Student: The target is a transcriptional regulator domain-containing protein from unclassified Nocardioides.

Target sequence: MQDVRLDPDTRRTWRGSEEIVLSHKEFELVYALMCRAGDIVSRDELMRDVWQTTFWTSSKTIDVHLGWVRRKLGDDSRHPRLITTIRGHGLRFETEDQTS

Starting antibody Fv, numbered sequentially along each chain: VH: QVQLQQSDAELVKPGASVKISCKASGYTFTDYAMHWVKQKPEQGLEWIGYINPYLGYTKYNEKFKGKATLTADKSSSTAYMQLNSLTSEDSAVYFCKMGNSGYWGQGTTLTVSS VL: DIVMTQSQKFMSTSLGNRVSVTCKASQNVLKFLAWFQQKPGQSPKTLIYSATNRHSGVPDRFTGSGSGTDFTLTINNVQSEDLAEYFCQQSYSSPKTFGGGTKLEIK

Here is the predicted structure of the unmutated complex.
């Protein structure tokens, strides 16, 4: 999906031909978003699915990991092409059908 | 050109199961979710769910959990919907659709008759 | 579930006229709204995605507008081939619900 590839069995990630080393939680965040590519995924859903918690401190955890993922994948936080923040609603892994 | 070719119409008895296919061509099958839609003349259109054919993730309308099962075969670029425990309420035209707003299949008519 | 309402079930117009088909969402769906055309005996065809963007091959006399809860499909210079039923669908949240449809009749 967009030149990002995941192997859930080996937990390996690539952007184009370059392998990208993600932490366990960074991989799980990308995996959860890519599974639902094109959908808005709420921060509450991500905390339950990726961190298995609903603790009140958890929203900062997502934002920190998203920042690291964006840097590693080359996805600018102001003009992201892979993962978009829909303010007040959640995160979305973008698909080509949003632009065409 | 993008095409979604669905399997032929089915006539089946109550209690049976059917598996409807949707073969994709003209685009990268694994780049888009495949959605399924039910159409009855008097009840309009209902969204059944989607499958991500790359990662195998499925999402269902709660009304269709237990009724429908979505699968995909990457090697043949084909998505499938199995409908179980058929009743007359399942008689409808079923469509596959590429992504949220993409191309539609031609439809598969299912008739459940005793 | 988000309810999509098309208050006009039937509309009648003449060739060359301008018509507007409306769709109202029970909740804010941002711009995650598509319009489909279904001619008698055919499968649906995508006209508009993301509320305002024409799908490939759709004539520019079809325009989509709106965001949030109120959406409009406008057909300018209505042609005889525009005889169809028109549906909206939100893709903001699951289940991805459809409007009840609007049948356009051309006199």
């Amino acid at each position: 999906m967009q030149d990002v590839r995941l192997d859930p069995d080996t937990r390996r990630t690539w952007r184009g031909s370059e392998e990208i080393v993600l932490s366990h939680k960074e991989f799980e965040l990308v995996y959860a978003l890519m599974c639902r590519a094109g959908d808005i995924v709420s921060r509450d859903e991500l905390m339950r699915d990726v961190w298995q918690t609903t603790f009140w401190t958890s929203s900062k955890t997502i934002d920190v990991h998203l920042g690291w993922v964006r840097r590693k994948l080359g996805d600018d936080s102001r003009h992201p092409r892979l993962i978009t923040t829909i303010r007040g609603h959640g995160l979305r892994f973008e698909t080509e059908d949003q632009t065409s | 050109q993008v095409q979604l070719q669905q399997s032929d119409a089915e006539l089946v008895k109550p209690g049976a199961s059917v598996k409807i296919s949707c073969k994709a061509s003209g685009y990268t099958f694994t780049d888009y979710a495949m959605h399924w839609v039910k159409q009855k003349p008097e009840q309009g259109l209902e969204w059944i769910g989607y499958i991500n054919p790359y990662l195998g993730y499925t999402k269902y309308n709660e009304k269709f959990k237990g009724k429908a099962t979505l699968t995909a075969d990457k090697s043949s670029s084909t998505a499938y919907m199995q409908l179980n425990s058929l009743t007359s309420e399942d008689s409808a035209v079923y469509f596959c659709k590429m992504g949220n707003s993409g191309y539609w299949g031609q439809g598969t008519t299912l008739t459940v008759s005793s | 579930d988000i309810v999509m309402t098309q208050s006009q079930k039937f509309m009648s117009t003449s060739l060359g006229n301008r018509v507007s088909v409306t769709c109202k969402a029970s909740q804010n769906v941002l711009k995650f709204l598509a319009w489909f055309q279904q001619k008698p005996g055919q499968s649906p065809k995508t006209l508009i995605y993301s509320a305002t963007n024409r799908h490939s091959g759709v004539p520019d006399r079809f325009t989509g507008s709106g965001s949030g809860t109120d959406f409009t499909l406008t057909i300018n210079n209505v042609q005889s081939e525009d005889l169809a039923e028109y549906f909206c669908q939100q893709s903001y949240s699951s289940p991805k619900t459809f409007g009840g449809g609007t049948k356009l009749e051309i006199k």

Tutor: All structures and binding effects here are predictions, not measurements, and may be mistaken.

Student: The first candidate combines VH Tyr54→Arg and Ser101→Glu. Tyr54 touches target Met1 and Met34 and hydrogen-bonds to the Leu6 backbone; Ser101 grazes target Asp97. What happens?

Tutor: Predicted binding is greatly reduced, and no reliable complex emerges. Arginine may suit the methionines poorly, or glutamate may repel Asp97; the effects can't be separated.

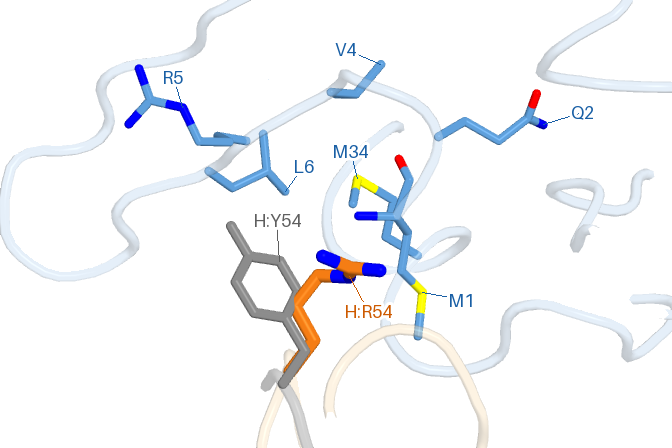
VH Tyr54→Arg overlaid on the earlier pose near Met1, Leu6 and Met34, with the old side chain gray, the new orange and target residues blue. Throughout, dashed lines are the polar contacts of just the one model drawn; only those that persist from model to model count as bonds in the text.

Student: What about VH Tyr32→Arg with Leu55→Trp? Tyr32 rests against target Glu96 and Asp97, Leu55 against target Tyr31, Met34 and Cys35.

Tutor: This is expected to be a much weaker binder, with no dependable pose. Tryptophan could crowd the target's helix, though either mutation may be responsible.

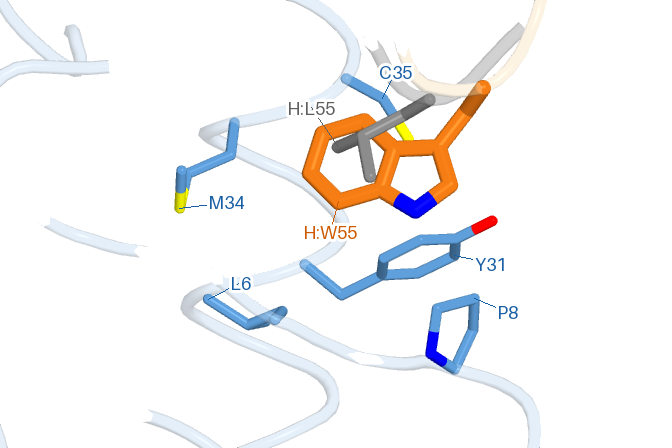
VH Leu55→Trp beside target Tyr31, Met34 and Cys35.

Student: VH Asn52 hydrogen-bonds to the backbone of target Met34 and Cys35. How does Asn52→Leu fare?

Tutor: It is predicted to be very harmful, leaving the pose uncertain. Leucine is similar in size but its side chain cannot hydrogen-bond, so those backbone bonds probably anchor the loop.

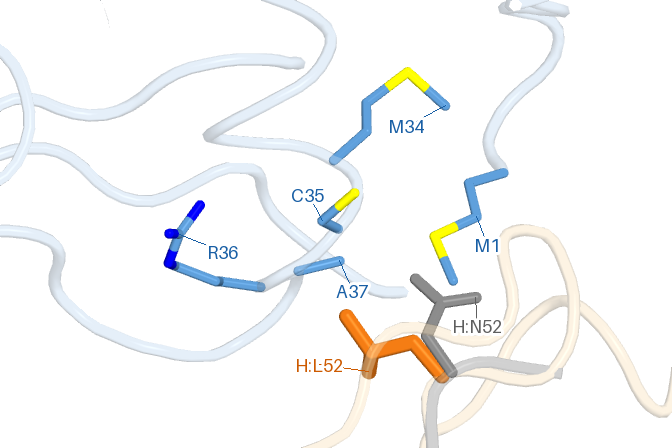
VH Asn52→Leu overlaid on the earlier pose near target Met34 and Cys35.

Student: And VH Tyr57→Phe? The tyrosine lies against target Cys35 and Arg36, hydrogen-bonding to the latter.

Tutor: Predicted binding is essentially unchanged, so the starting design remains the incumbent. Phenylalanine loses the bond but touches both residues, suggesting the ring matters more than the hydroxyl.

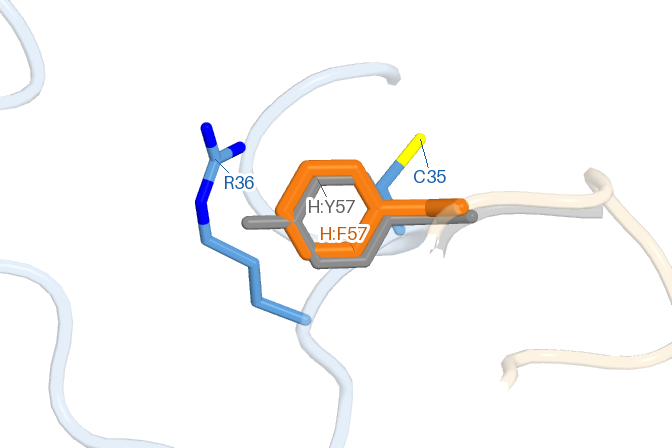
VH Tyr57→Phe with target Cys35 and Arg36.

Student: Next are VL Phe32→Glu and Asn53→Thr. Phe32 contacts target Ile40 and Arg92; Asn53 has no lasting contact.

Tutor: The candidate is expected to be a stronger binder and becomes the incumbent. VL Glu32 still touches Ile40 and forms a salt bridge with Arg92, while VL Thr53 makes no steady contact. Charge pairing is a plausible reason, though neither mutation is tested alone.

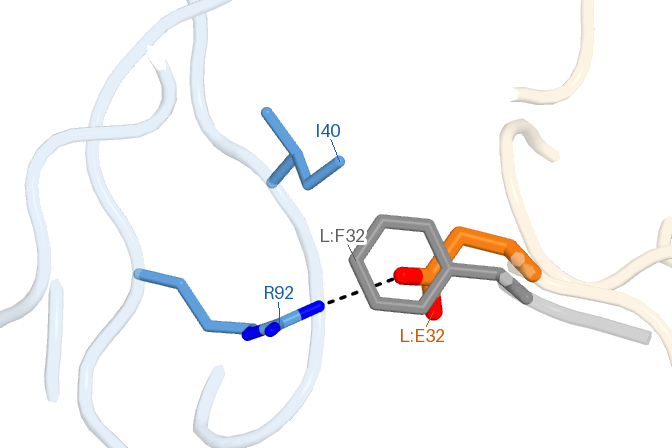
VL Phe32→Glu with target Ile40 and Arg92.

Student: Suppose we add VH Leu55→Val, VH Tyr57→Thr and VL Tyr92→Ile. The VH pair covers target Tyr31, Met34, Cys35 and Arg36; VL Tyr92 touches target Ile40 and hydrogen-bonds to His89.

Tutor: Predicted binding is sharply reduced, without a trustworthy pose. Three smaller side chains may leave too much surface uncovered.

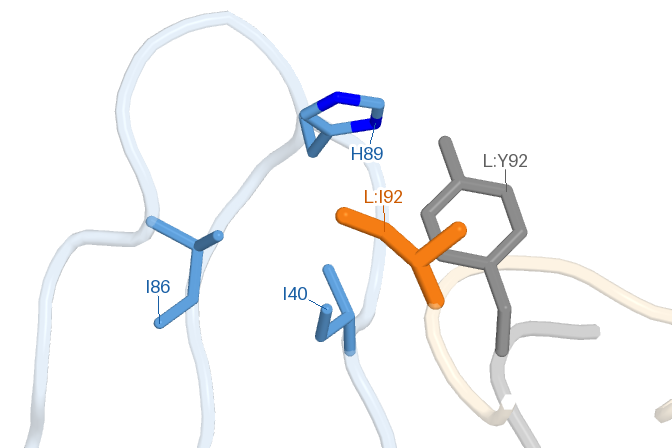
VL Tyr92→Ile near target Ile40, Ile86 and His89.

Student: What does VL Tyr92→Ile do alone, at that same Ile40 and His89 patch?

Tutor: Predicted binding is improved, giving a new incumbent. Isoleucine nestles against both residues without the hydrogen bond, so nonpolar contact seems sufficient. Elsewhere, VH Lys59 gains a salt bridge to target Asp39, and VH Asp31 no longer sits close to the like-charged target Glu96. The previous loss therefore probably involves the VH mutations.

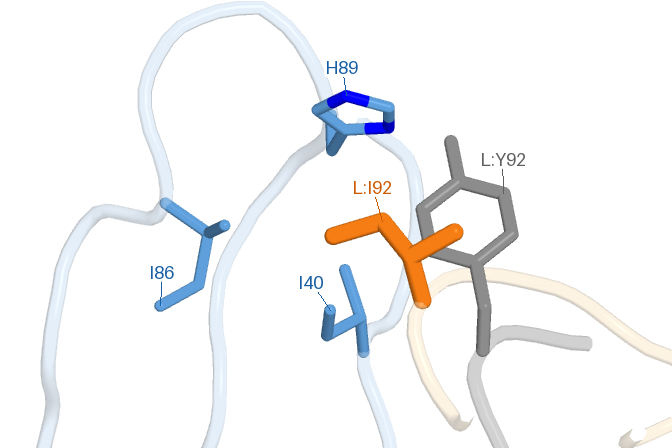
VL Tyr92→Ile with target Ile40, Ile86 and His89.

Student: How about VL His55→Lys and Lys96→Arg? His55 has no stable contact, and Lys96 forms a salt bridge with target Asp39.

Tutor: The pair is predicted to be harmless, but isn't kept. Arginine preserves the bridge and the new lysine finds no partner, so either positive side chain appears to serve Asp39.

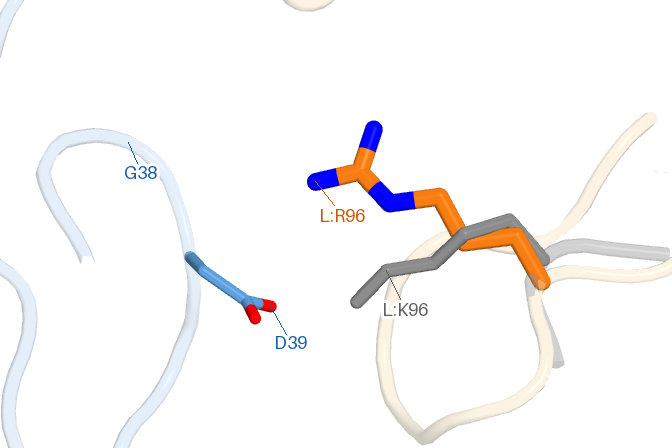
VL Lys96→Arg with target Gly38 and Asp39.

Student: Now VL His55→Lys, still at a noncontacting position, comes with VH Leu55→Phe, where leucine touches target Tyr31, Met34 and Cys35.

Tutor: Predicted binding stays about level. Phenylalanine keeps those contacts and also reaches target Met1, Leu6 and Pro8, but VH Tyr54 loses its packing with both methionines. The gains and losses may cancel.

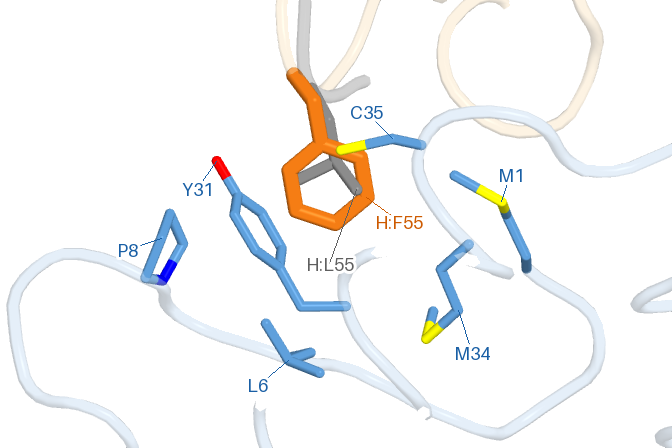
VH Leu55→Phe with target Met1, Leu6, Pro8, Tyr31, Met34 and Cys35.

Student: And VH Leu55→Phe by itself, on that helix?

Tutor: Again predicted binding is unchanged, and the incumbent stays. The ring makes the same broad contacts, while VH Tyr54 loses target Met34 and its bond to Leu6. The neighboring rings seem to compete for space.

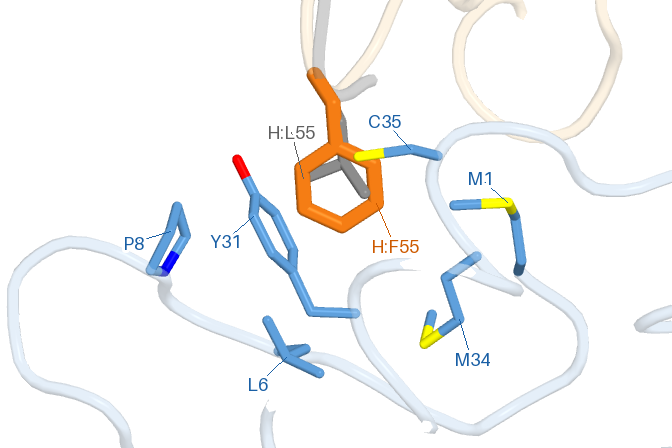
VH Leu55→Phe amid target Leu6, Pro8, Tyr31, Met34 and Cys35.

Student: VH Asp31 only brushes target Met1 and Thr95. What comes of Asp31→Leu?

Tutor: It is expected to be a weaker binder. Leucine skims target Gln2 and Thr95, and VH Tyr54 loses Met1. Such small shifts don't clearly explain the result.

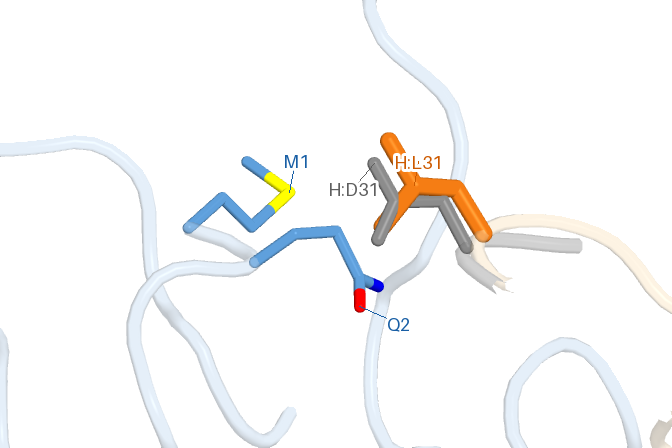
VH Asp31→Leu near target Met1 and Gln2.

Student: What if VH Tyr57→Glu replaces the ring lying on target Cys35 and Arg36?

Tutor: That is predicted to be harmful. Glutamate touches only Cys35 and forms no salt bridge with Arg36, although the VH Thr58 backbone bonds to that arginine. Losing the ring's broad contact is the likely cost.

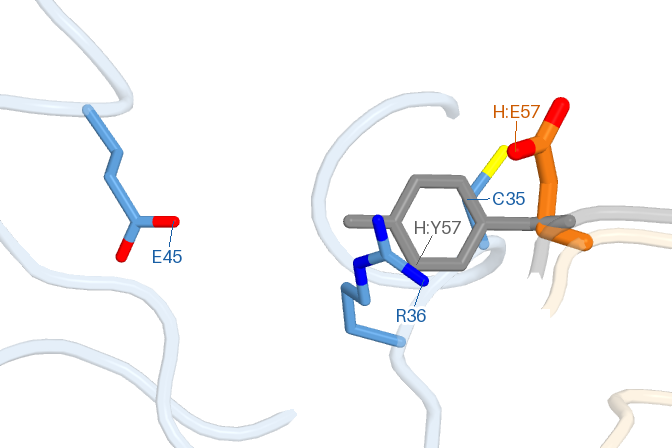
VH Tyr57→Glu with target Cys35, Arg36 and Glu45.

Student: In the incumbent, VH Ser101 hydrogen-bonds to target Asp97. What about Ser101→Asn?

Tutor: Predicted binding holds steady, and the mutation isn't adopted. Asparagine loses the bond and merely grazes target Glu96, so that bond looks dispensable.

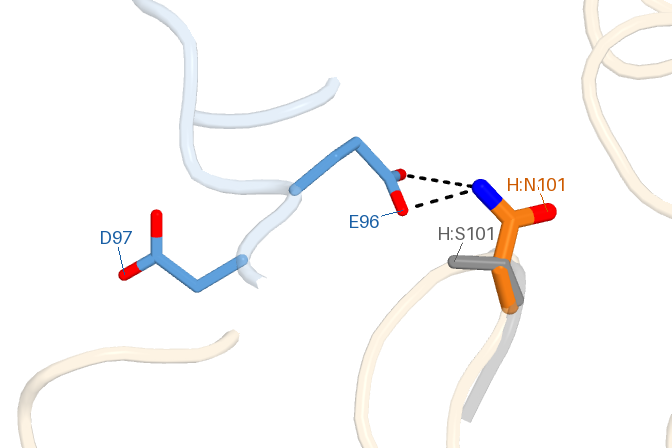
VH Ser101→Asn near target Glu96 and Asp97.

Student: And VL Ser94→Asn, where serine lightly contacts target Asp39?

Tutor: It is predicted to be neutral, so the incumbent stands. Asparagine hydrogen-bonds to Asp39, but VH Lys59 moves its salt bridge from there to target Glu45. Asp39 may simply be trading partners.

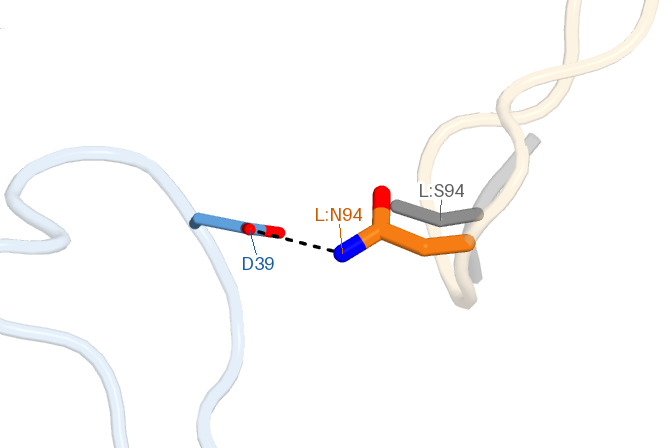
VL Ser94→Asn beside target Asp39.

Student: How does VH Leu55→Thr do against target Tyr31, Met34 and Cys35?

Tutor: Predicted binding is reduced. Threonine retains only Cys35, and VH Tyr54 loses target Met1. A short, polar side chain probably cannot cover this hydrophobic patch as leucine and phenylalanine do.

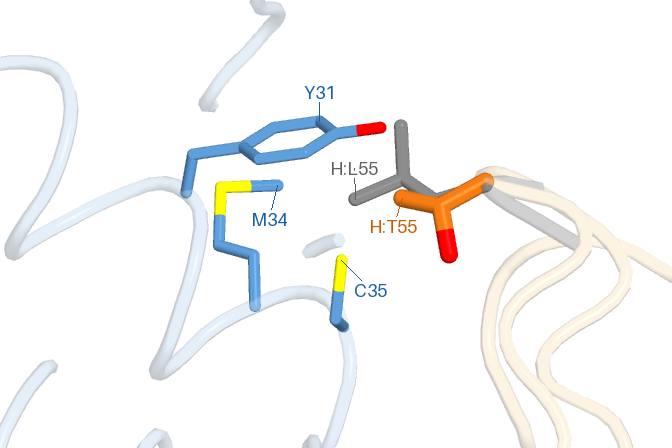
VH Leu55→Thr with target Tyr31, Met34 and Cys35.

Student: Consider VH Tyr57→Arg, VH Ser101→Gly and VL Ile92→Leu. The old residues contact target Cys35 and Arg36, Asp97, and Ile40 and His89, respectively.

Tutor: A far weaker binder is expected, with no credible pose. Putting arginine beside target Arg36 may cause repulsion, but the other mutations could contribute.

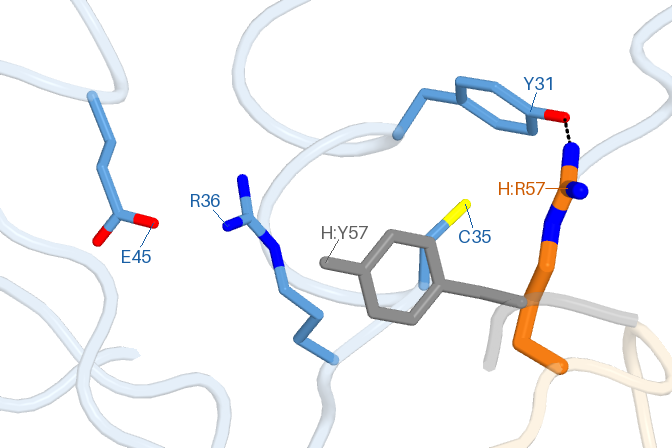
VH Tyr57→Arg near target Cys35, Arg36 and Glu45.

Student: What about VH Phe29→Asn, Gly99→Asn and Ser101→Asn? Only Ser101 has a steady contact, its bond to target Asp97.

Tutor: Together they are predicted to be helpful, and this candidate becomes the incumbent. VH Asn29 hydrogen-bonds to target Glu96, VH Asn99 leans on Thr95, and the VH Gly102 backbone bonds to Asp97. VH Asn101 only grazes the target, and VH Tyr54 loses its methionine contacts. Better engagement of the target's polar tail may explain the gain. Ser101→Asn alone makes no predicted difference, which points toward the other two or the combination.

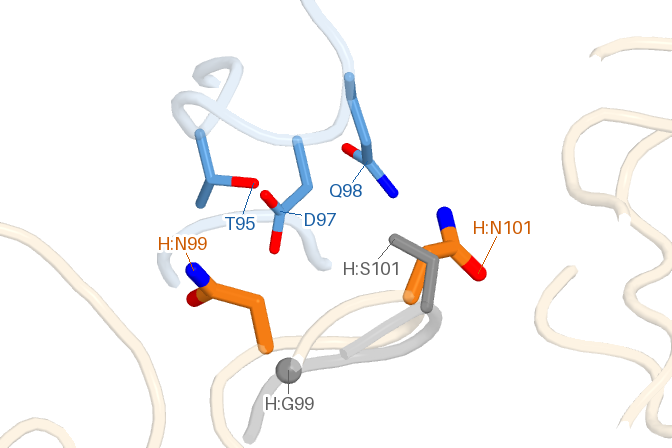
VH Gly99→Asn and Ser101→Asn with target Thr95, Asp97 and Gln98.

Student: And VH Tyr50→Leu with Leu55→Ile? Tyr50 touches target Arg36 and hydrogen-bonds to Asp39; Leu55 now contacts target Pro8, Met34 and Cys35.

Tutor: Predicted binding is heavily reduced, and the pose becomes unreliable. Losing the Asp39 bond could matter, as could isoleucine's branching close to the backbone; neither is isolated.

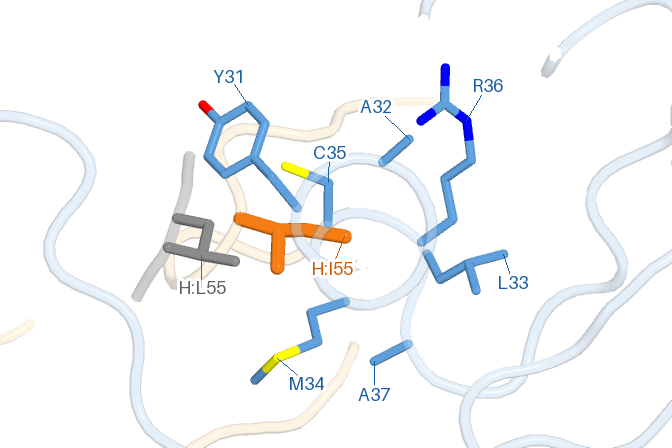
VH Leu55→Ile overlaid on the earlier pose near target Tyr31, Met34 and Cys35.

Student: Which design is best overall?

Tutor: The incumbent, carrying VH Phe29→Asn, Gly99→Asn and Ser101→Asn with VL Phe32→Glu, Asn53→Thr and Tyr92→Ile. It is expected to be a much stronger binder than the start, and its interface is confidently modelled.

Its sequences are: VH: QVQLQQSDAELVKPGASVKISCKASGYTNTDYAMHWVKQKPEQGLEWIGYINPYLGYTKYNEKFKGKATLTADKSSSTAYMQLNSLTSEDSAVYFCKMNNNGYWGQGTTLTVSS VL: DIVMTQSQKFMSTSLGNRVSVTCKASQNVLKELAWFQQKPGQSPKTLIYSATTRHSGVPDRFTGSGSGTDFTLTINNVQSEDLAEYFCQQSISSPKTFGGGTKLEIK

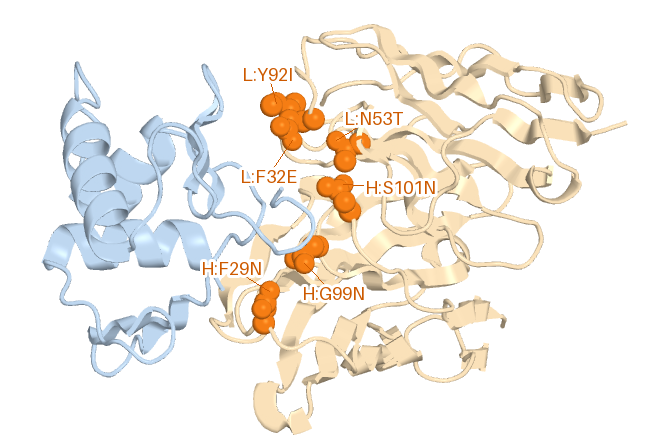
The whole final complex, with the target pale blue, the binder pale orange and side chains that differ from the start as orange spheres.

Student: So what does this target want from a binder?

Tutor: Around target Met34, Cys35 and Arg36, the predictions favor VH Asn52 for backbone hydrogen bonds, leucine or phenylalanine at VH 55, and an aromatic ring at VH 57. They support keeping VH Tyr50, Tyr54 and Asp31, though the tyrosines are only changed in combinations.

They also favor positive side chains at VH 59 and VL 96 for target Asp39, and isoleucine at VL 92 for Ile40 and His89. On evidence from grouped mutations, glutamate at VL 32 suits target Arg92, and asparagines at VH 29 and 99 suit Glu96 and Thr95.

They argue against removing the VH 52 hydrogen bonds, putting a short polar residue at VH 55, or trading the VH 57 ring for a charge. Extra contacts that displace a neighbor's bring no predicted gain.